# Design review: an antibody Fv against tRNA 2-thiouridine synthesizing protein A

This site asks a binder to handle oily and charged surfaces at close quarters. On tRNA 2-thiouridine synthesizing protein A from Alphaproteobacteria, a loop and the helix after it display leucine, cysteine, proline, valine and isoleucine side chains. Lysines project from that same helix, while another helix offers aspartate, histidine and glutamine. The problem is to cover the nonpolar patch without leaving its polar neighbours cut off from water and unpaired.

Target sequence: MPHDFRLDVKGTLCPIPVIKAKKMLAKMSAGQKLLIETTDPVAQIDIPHMCNQLGFTLLETAAVDGGHKFLVQK

Starting Fv: VH: QVQLQESGPGLVKPSQTLSLTCSFSGFSVSSKTFAVGWIRQPSGKGLEWLAYILYDDDTDYNPSLKSRLTISKDTSKNQVSLKITSVTAADTAVYFCARIRSFSFDYWGQGTLVTVSS VL: DIQMTQSTSSLSASVGDRVTITCRASQRIYGYLAWYQQKPGKAVKLLIYYASNLQSGVPSRFSGSGSGTDYTLTISSLQQEDFATYFCQQSFLYPYTFGQGTKLEIK

Predicted complex (target, then binder):
């Protein structure tokens, strides 16, 4: 997944992945892409809701060993 | 056997700084799986969230109080502290610390009453 | 800020009754809703998280449901120890906000 920034939140549980993702996205410029790496299965609910709340685009979700990756465009 | 216990001054004069401490057993403030927050309840009124702190000292504050609040932690003592500057009678409340998991406060302290009075 | 409204501030019921307590958010909160029990002289207890998940150690007579803006806590058969004040809380947007509480009293 092509991306401008990477956020590693593997090993954390909700609400921490969303808290960290929101803070990273706040520092980014419009159009930039963030790759979010998670192990908490609830992130599959939380990350889409975060994108909807903030008006960001969830470009891709991929299952990986032990979790999920999310590509979010600001 | 997760336990939280608040400690505070009981009585604080207006314009002073209110300092509160939360002590923990059964989990670590350095854990990547939990956050710790503060909530207060004025007598006969609703609950108001104040702040939280994460394992890496990342914080958020209630915007209505942000200019007066500071949350910090001491990992060596397994403690979290809250300071509120320039207190008034409106800051009289029972203050709770609580652990955060799954966007909820899963364990609470018993609360400590702080009265702001001359 | 998201305002949480519990339309009933006090509710009287008898042991064995089915009790429903409601909570409404001023906007959609996507199930980021918790229920708490507060009794005098005791620590606040989490009952339900993420709208419908029962916290460990909470009796199965407690359940939560709802979506969008409207959420409910149900006690299927009220017990003597259930007389308390119940609060909802949203965690979708900061600041986290609470309903004003519903006091459940014995009839």
């Amino acid at each position: 997944m092509p991306h401008d920034f990477r956020l590693d939140v593997k090993g954390t549980l909700c609400p921490i992945p969303v808290i960290k993702a929101k803070k990273m996205l706040a520092k980014m410029s419009a159009g930039q892409k963030l790759l979010i790496e998670t192990t908490d299965p609830v992130a599959q609910i939380d990350i889409p809701h975060m994108c909807n709340q903030l008006g960001f685009t969830l470009l891709e979700t991929a299952a990986v060993d032990g979790g999920h990756k999310f590509l979010v465009q600001k | 056997q997760v336990q939280l216990q608040e400690s505070g001054p009981g009585l604080v004069k207006p314009s002073q700084t209110l300092s509160l401490t939360c002590s923990f057993s059964g989990f670590s403030v350095s854990s990547k799986t939990f956050a710790v927050g503060w909530i207060r309840q004025p007598s006969g009124k609703g609950l108001e969230w104040l702040a939280y702190i994460l394992y890496d000292d990342d914080t958020d504050y209630n915007p209505s109080l942000k200019s007066r609040l500071t949350i910090s932690k001491d990992t060596s003592k397994n403690q979290v502290s809250l300071k509120i500057t320039s207190v008034t009678a409106a800051d009289t409340a029972v203050y709770f610390c609580a652990r955060i998991r799954s966007f909820s406060f899963d364990y609470w302290g018993q609360g400590t009453l702080v009265t702001v009075s001359s | 800020d998201i305002q949480m409204t519990q339309s009933t501030s006090s509710l009287s019921a008898s042991v064995g009754d089915r009790v429903t307590i409601t909570c409404r958010a001023s906007q959609r909160i996507y199930g980021y809703l918790a229920w708490y029990q507060q009794k005098p002289g005791k620590a606040v207890k989490l009952l339900i998280y993420y709208a419908s998940n029962l916290q460990s150690g909470v009796p199965s007579r407690f359940s939560g449901s709802g979506s969008g803006t409207d959420y409910t806590l149900t006690i299927s058969s009220l017990q003597q120890e259930d007389f308390a004040t119940y609060f909802c809380q949203q965690s979708f947007l900061y600041p986290y906000t609470f309903g004003q509480g519903t006091k459940l009293e014995i009839k």

All structures and effects on binding described here come from computation, not experiment. Binder residues are marked HC (heavy chain) or LC (light chain) and numbered sequentially along each chain, not by an antibody convention. Each variant makes one swap in the working design, the best design up to that point.

## The lysine edge and the nonpolar patch

The HC D60Q variant is set against the starting Fv, and its predicted binding is inferior. HC D60, in CDR-H2, forms a salt bridge with target K23. Glutamine can hydrogen-bond but has no charge, so it is probably a weaker partner for lysine, although the modelled structure is too uncertain to confirm this.

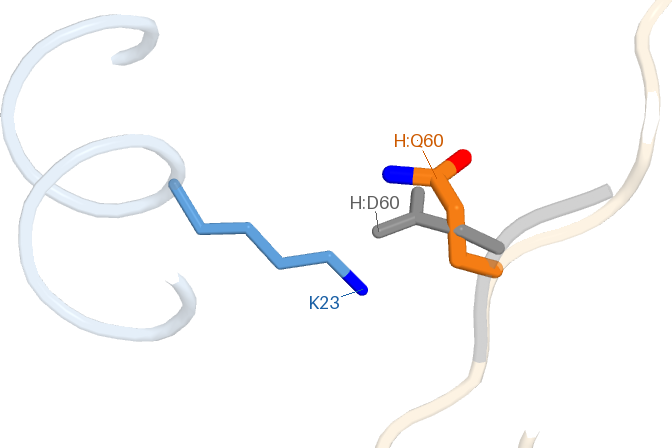
HC D60Q beside target K23, with the old side chain in gray, the new one in orange and the target residue in blue. These views use one predicted model apiece and draw its polar contacts as dashes; the description keeps to bonds found in a majority of the models.

According to the prediction, HC D56K makes the binder worse at holding the target. This CDR-H2 aspartate pairs with target K20. The new lysine cannot be placed reliably, but replacing an attraction with like charges is a plausible cause.

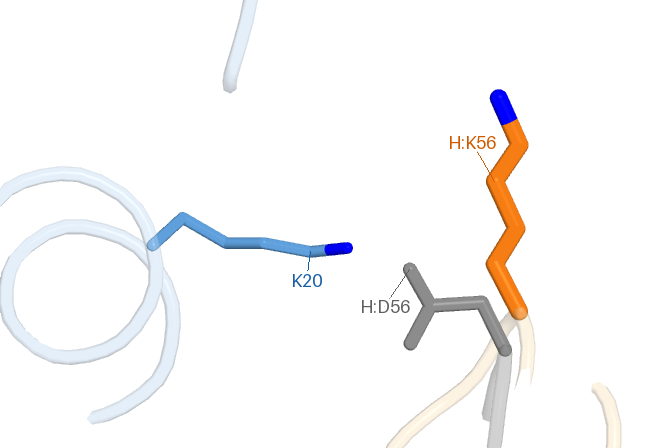
HC D56K beside target K20.

Should HC F103R be made, recognition of the target is expected to deteriorate sharply. HC F103, in CDR-H3, rests against target C14, P15 and V18, where the loop meets the helix. No dependable geometry emerges for arginine, whose charged tip is presumably a poor substitute for an aromatic ring on this nonpolar surface.

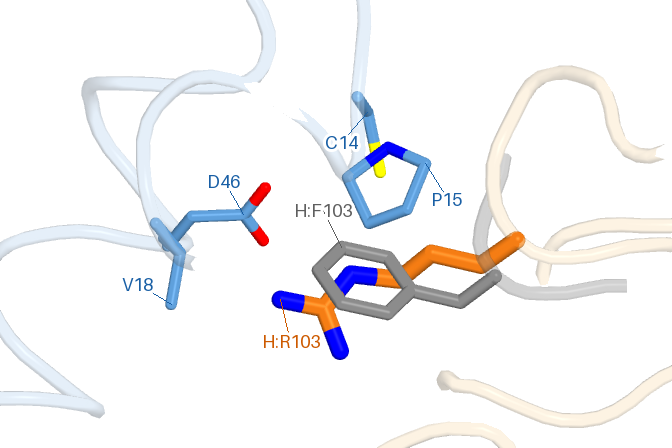
HC F103R with target C14, P15, V18 and D46.

The HC D60P variant has weaker predicted binding than the working design, which is still the starting Fv. Proline cannot reproduce the aspartate's salt bridge to target K23, and it also constrains the backbone. Without a trustworthy structure, these possible costs cannot be separated.

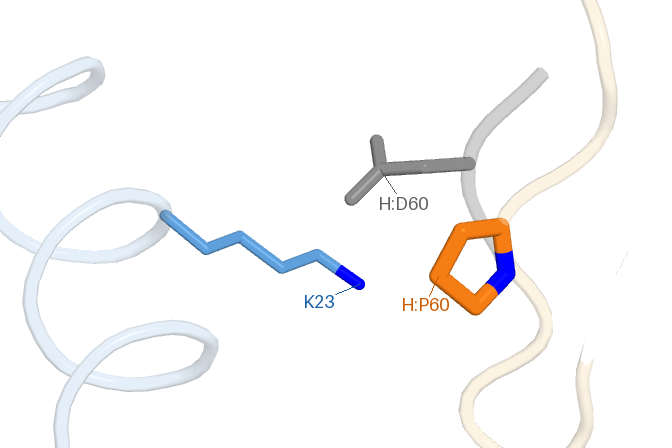
HC D60P beside target K23.

By the prediction, HC T33L leaves the binder no better or worse at holding the target. Threonine and leucine at this CDR-H1 position both lie against target L13. The extra hydrocarbon finds no new partner, and threonine stays.

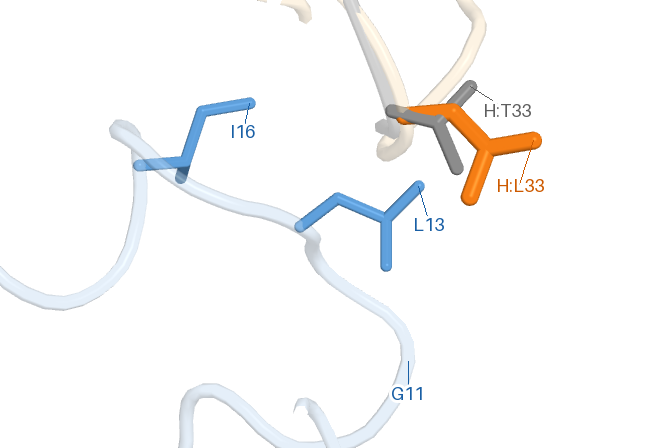
HC T33L with target G11, L13 and I16.

With HC F103W, recognition is expected to improve. Tryptophan keeps the phenylalanine's contacts with target C14, P15 and V18, and also reaches target D46, touching it and forming a hydrogen bond. The indole seems suited to this boundary, offering a broad face to the nonpolar patch and an NH to the carboxylate. HC W103 enters the working design.

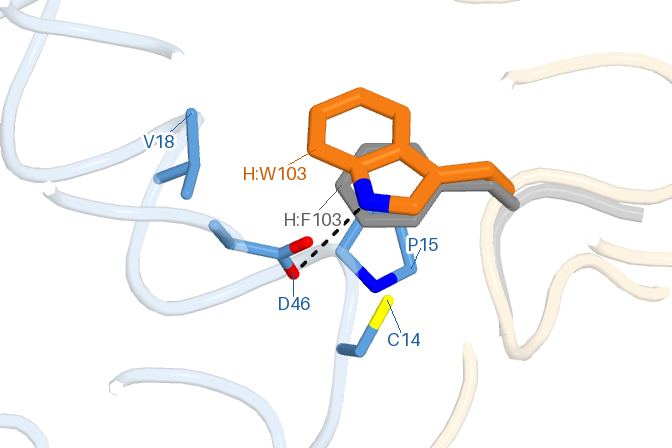
HC F103W with target C14, P15, V18 and D46.

## The two helices

Set against the updated working design, the LC F92E variant shows superior predicted binding. LC F92, in CDR-L3, leans on target Q53 and hydrogen-bonds to it through the backbone. Glutamate retains that backbone bond and adds side-chain hydrogen bonds to target H49 and Q53. These polar residues are probably better served by an acceptor than by a phenyl ring, and the swap is carried forward.

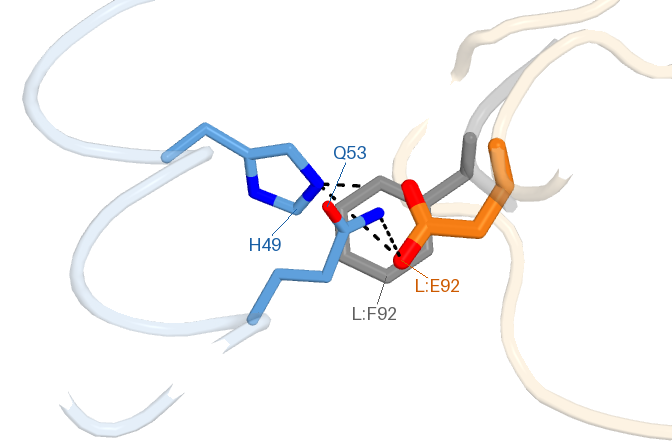
LC F92E with target H49 and Q53.

HC D58W is predicted to make the binder far worse at holding the target. HC D58, in CDR-H2, forms salt bridges with target K20 and K23. Tryptophan still lies against K23 but offers neither lysine a countercharge, and the backbone hydrogen bond from HC T59 to target K23 also disappears. The bulky ring may therefore disturb its neighbour as well as removing the charge.

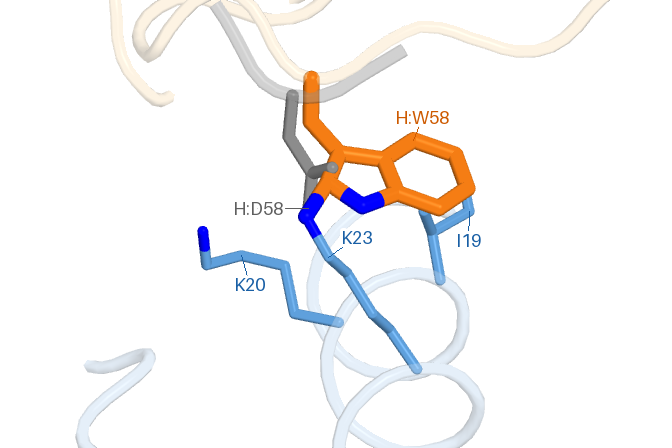
HC D58W with target I19, K20 and K23.

Should LC Y94L be made, modelled recognition improves. The CDR-L3 tyrosine only grazes target I19, and leucine has no persistent contact with the target, so direct contacts do not explain the gain. LC L94 joins HC W103 and LC E92 in the working design.

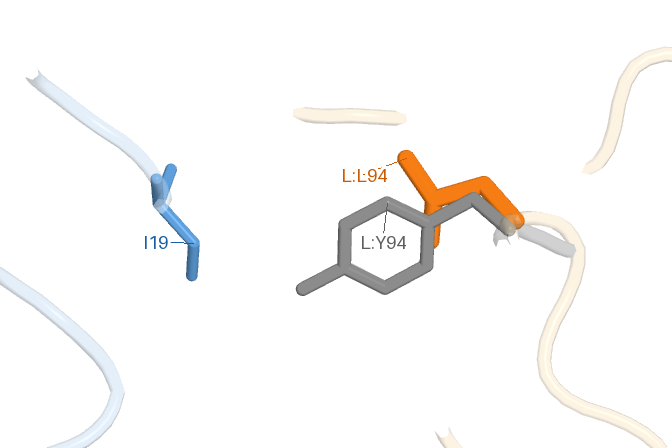
LC Y94L beside target I19.

## The target loop and the helix flanks

The HC T33R variant is indistinguishable from this working design in predicted binding. Arginine meets target L13 as threonine does, while neighbouring HC K32 loses its hydrogen bond to the backbone of target K10. That loss has no evident net cost, but nothing is gained and threonine remains.

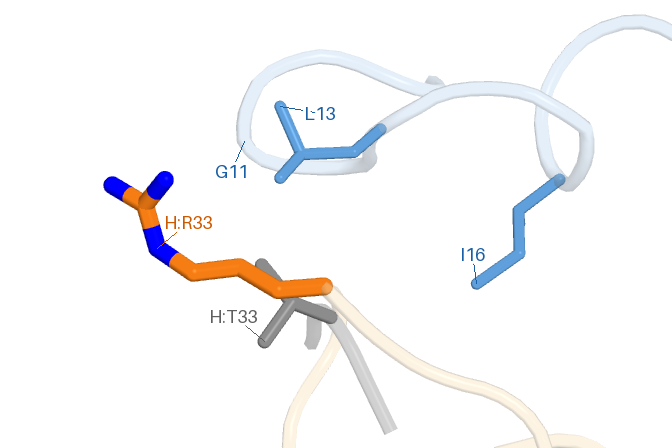
HC T33R with target G11, L13 and I16.

According to the prediction, HC D60E loosens the binder's hold. Glutamate preserves the negative charge, yet the salt bridge to target K23 gives way and no lasting contact replaces it. Charge alone appears insufficient here, since the extra methylene may carry the carboxylate out of position.

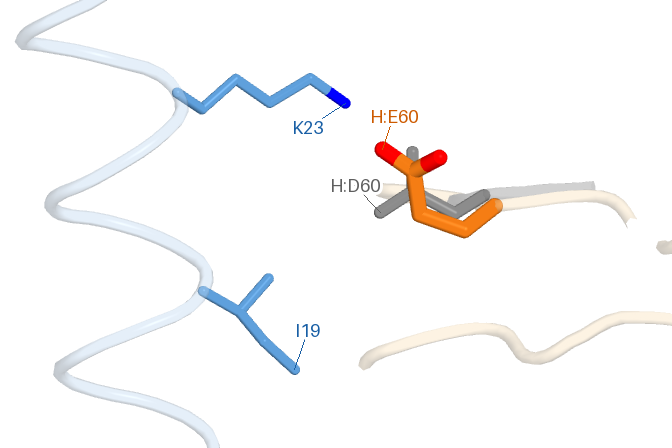
HC D60E with target I19 and K23.

If HC D60Q is made in the current working design, recognition is again expected to deteriorate. Where aspartate pairs with target K23, the modelled glutamine fails to settle against the target. The swaps adopted elsewhere do not seem to make this salt bridge dispensable.

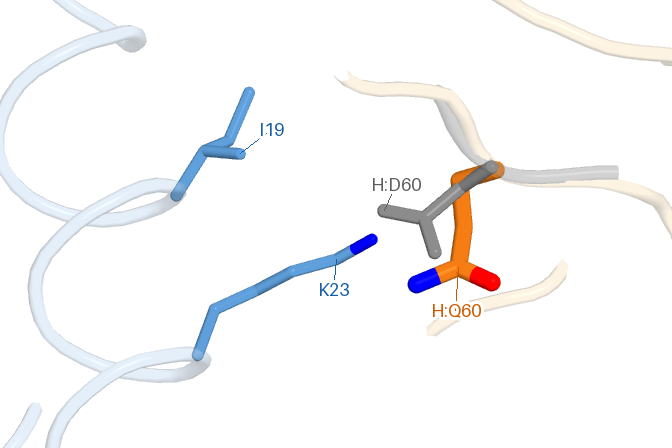
HC D60Q with target I19 and K23.

The LC L93I variant is about level with the working design in computed binding. Either isomer at this CDR-L3 position merely brushes target Q53, so moving the branch point probably changes little that the target encounters. Leucine is retained.

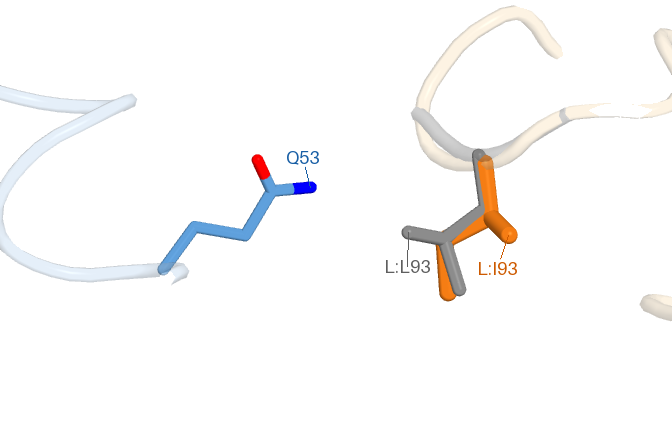
LC L93I beside target Q53.

HC D60W, by the prediction, makes the binder much worse at holding the target. Tryptophan finds no stable contact, and target K23 loses both its salt bridge from this position and its hydrogen bond to the HC T59 backbone. New packing of HC Y55 against target K20 does not compensate. The disruption next door may explain why this swap costs more than the others at HC 60.

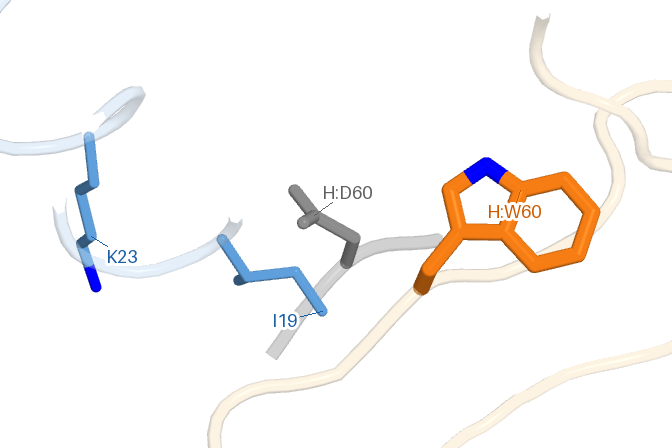
HC D60W with target I19 and K23.

Should HC T33Q be made, recognition is expected to continue essentially unaltered. Glutamine sits against target L13, just as threonine, leucine and arginine do, which suggests that this contact needs no particular end group. The swap is not adopted.

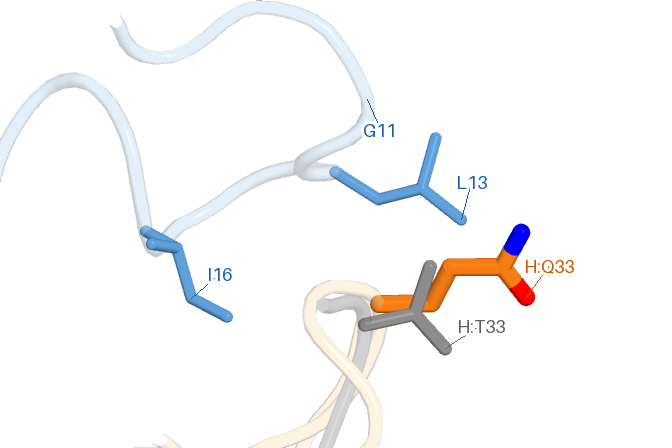
HC T33Q with target G11, L13 and I16.

Compared with the working design, the HC S102F variant has much the same predicted binding. HC S102, in CDR-H3, hydrogen-bonds to target C14 backbone to backbone, and phenylalanine preserves that bond. Its ring adds packing against target C14 and V42, for no clear benefit, and the contacts do not show why. Serine stays.

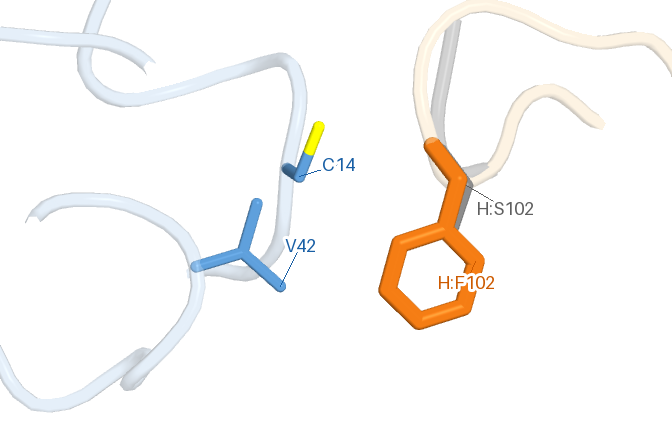
HC S102F with target C14 and V42.

## The interface as a whole

The best design of the series carries HC F103W, LC F92E and LC Y94L, and its predicted binding is far better than that of the starting Fv. Its interface is modelled with confidence.

Final Fv: VH: QVQLQESGPGLVKPSQTLSLTCSFSGFSVSSKTFAVGWIRQPSGKGLEWLAYILYDDDTDYNPSLKSRLTISKDTSKNQVSLKITSVTAADTAVYFCARIRSWSFDYWGQGTLVTVSS VL: DIQMTQSTSSLSASVGDRVTITCRASQRIYGYLAWYQQKPGKAVKLLIYYASNLQSGVPSRFSGSGSGTDYTLTISSLQQEDFATYFCQQSELLPYTFGQGTKLEIK

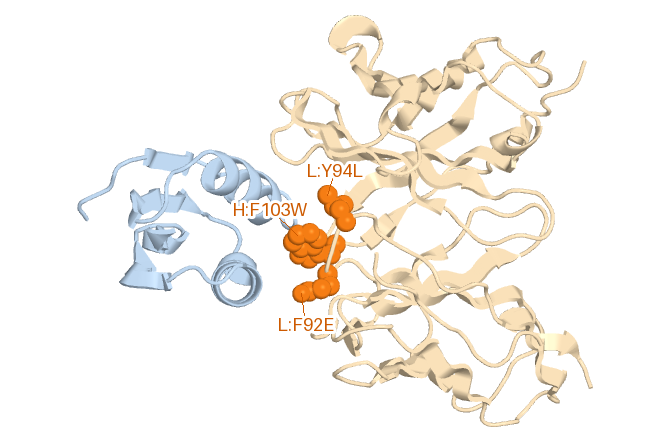
The whole final complex, with the target in pale blue, the binder in pale orange and the side chains that differ from the start as orange spheres.

Opposite target K20 and K23, the predictions favor aspartates at HC 56, 58 and 60, and at HC 60 even glutamate falls short. At HC 103 they favor an aromatic side chain, preferably tryptophan, which in the final model covers target C14, P15, V18 and I19 while hydrogen-bonding to D46. At LC 92 they prefer glutamate, a polar partner for target H49 and Q53. Leucine is favored over tyrosine at LC 94, for reasons that remain unclear.

HC Y52, L54, Y55, I100 and R101 also cover the nonpolar patch, and LC Y30 and Y32 meet the polar helix, but their alternatives are untested. HC 33, HC 102 and LC 93 tolerate the swaps tried without rewarding them. The changes to avoid, by these predictions, are removing or reversing the CDR-H2 negative charges and, above all, putting tryptophan at HC 58 or 60 or arginine at HC 103.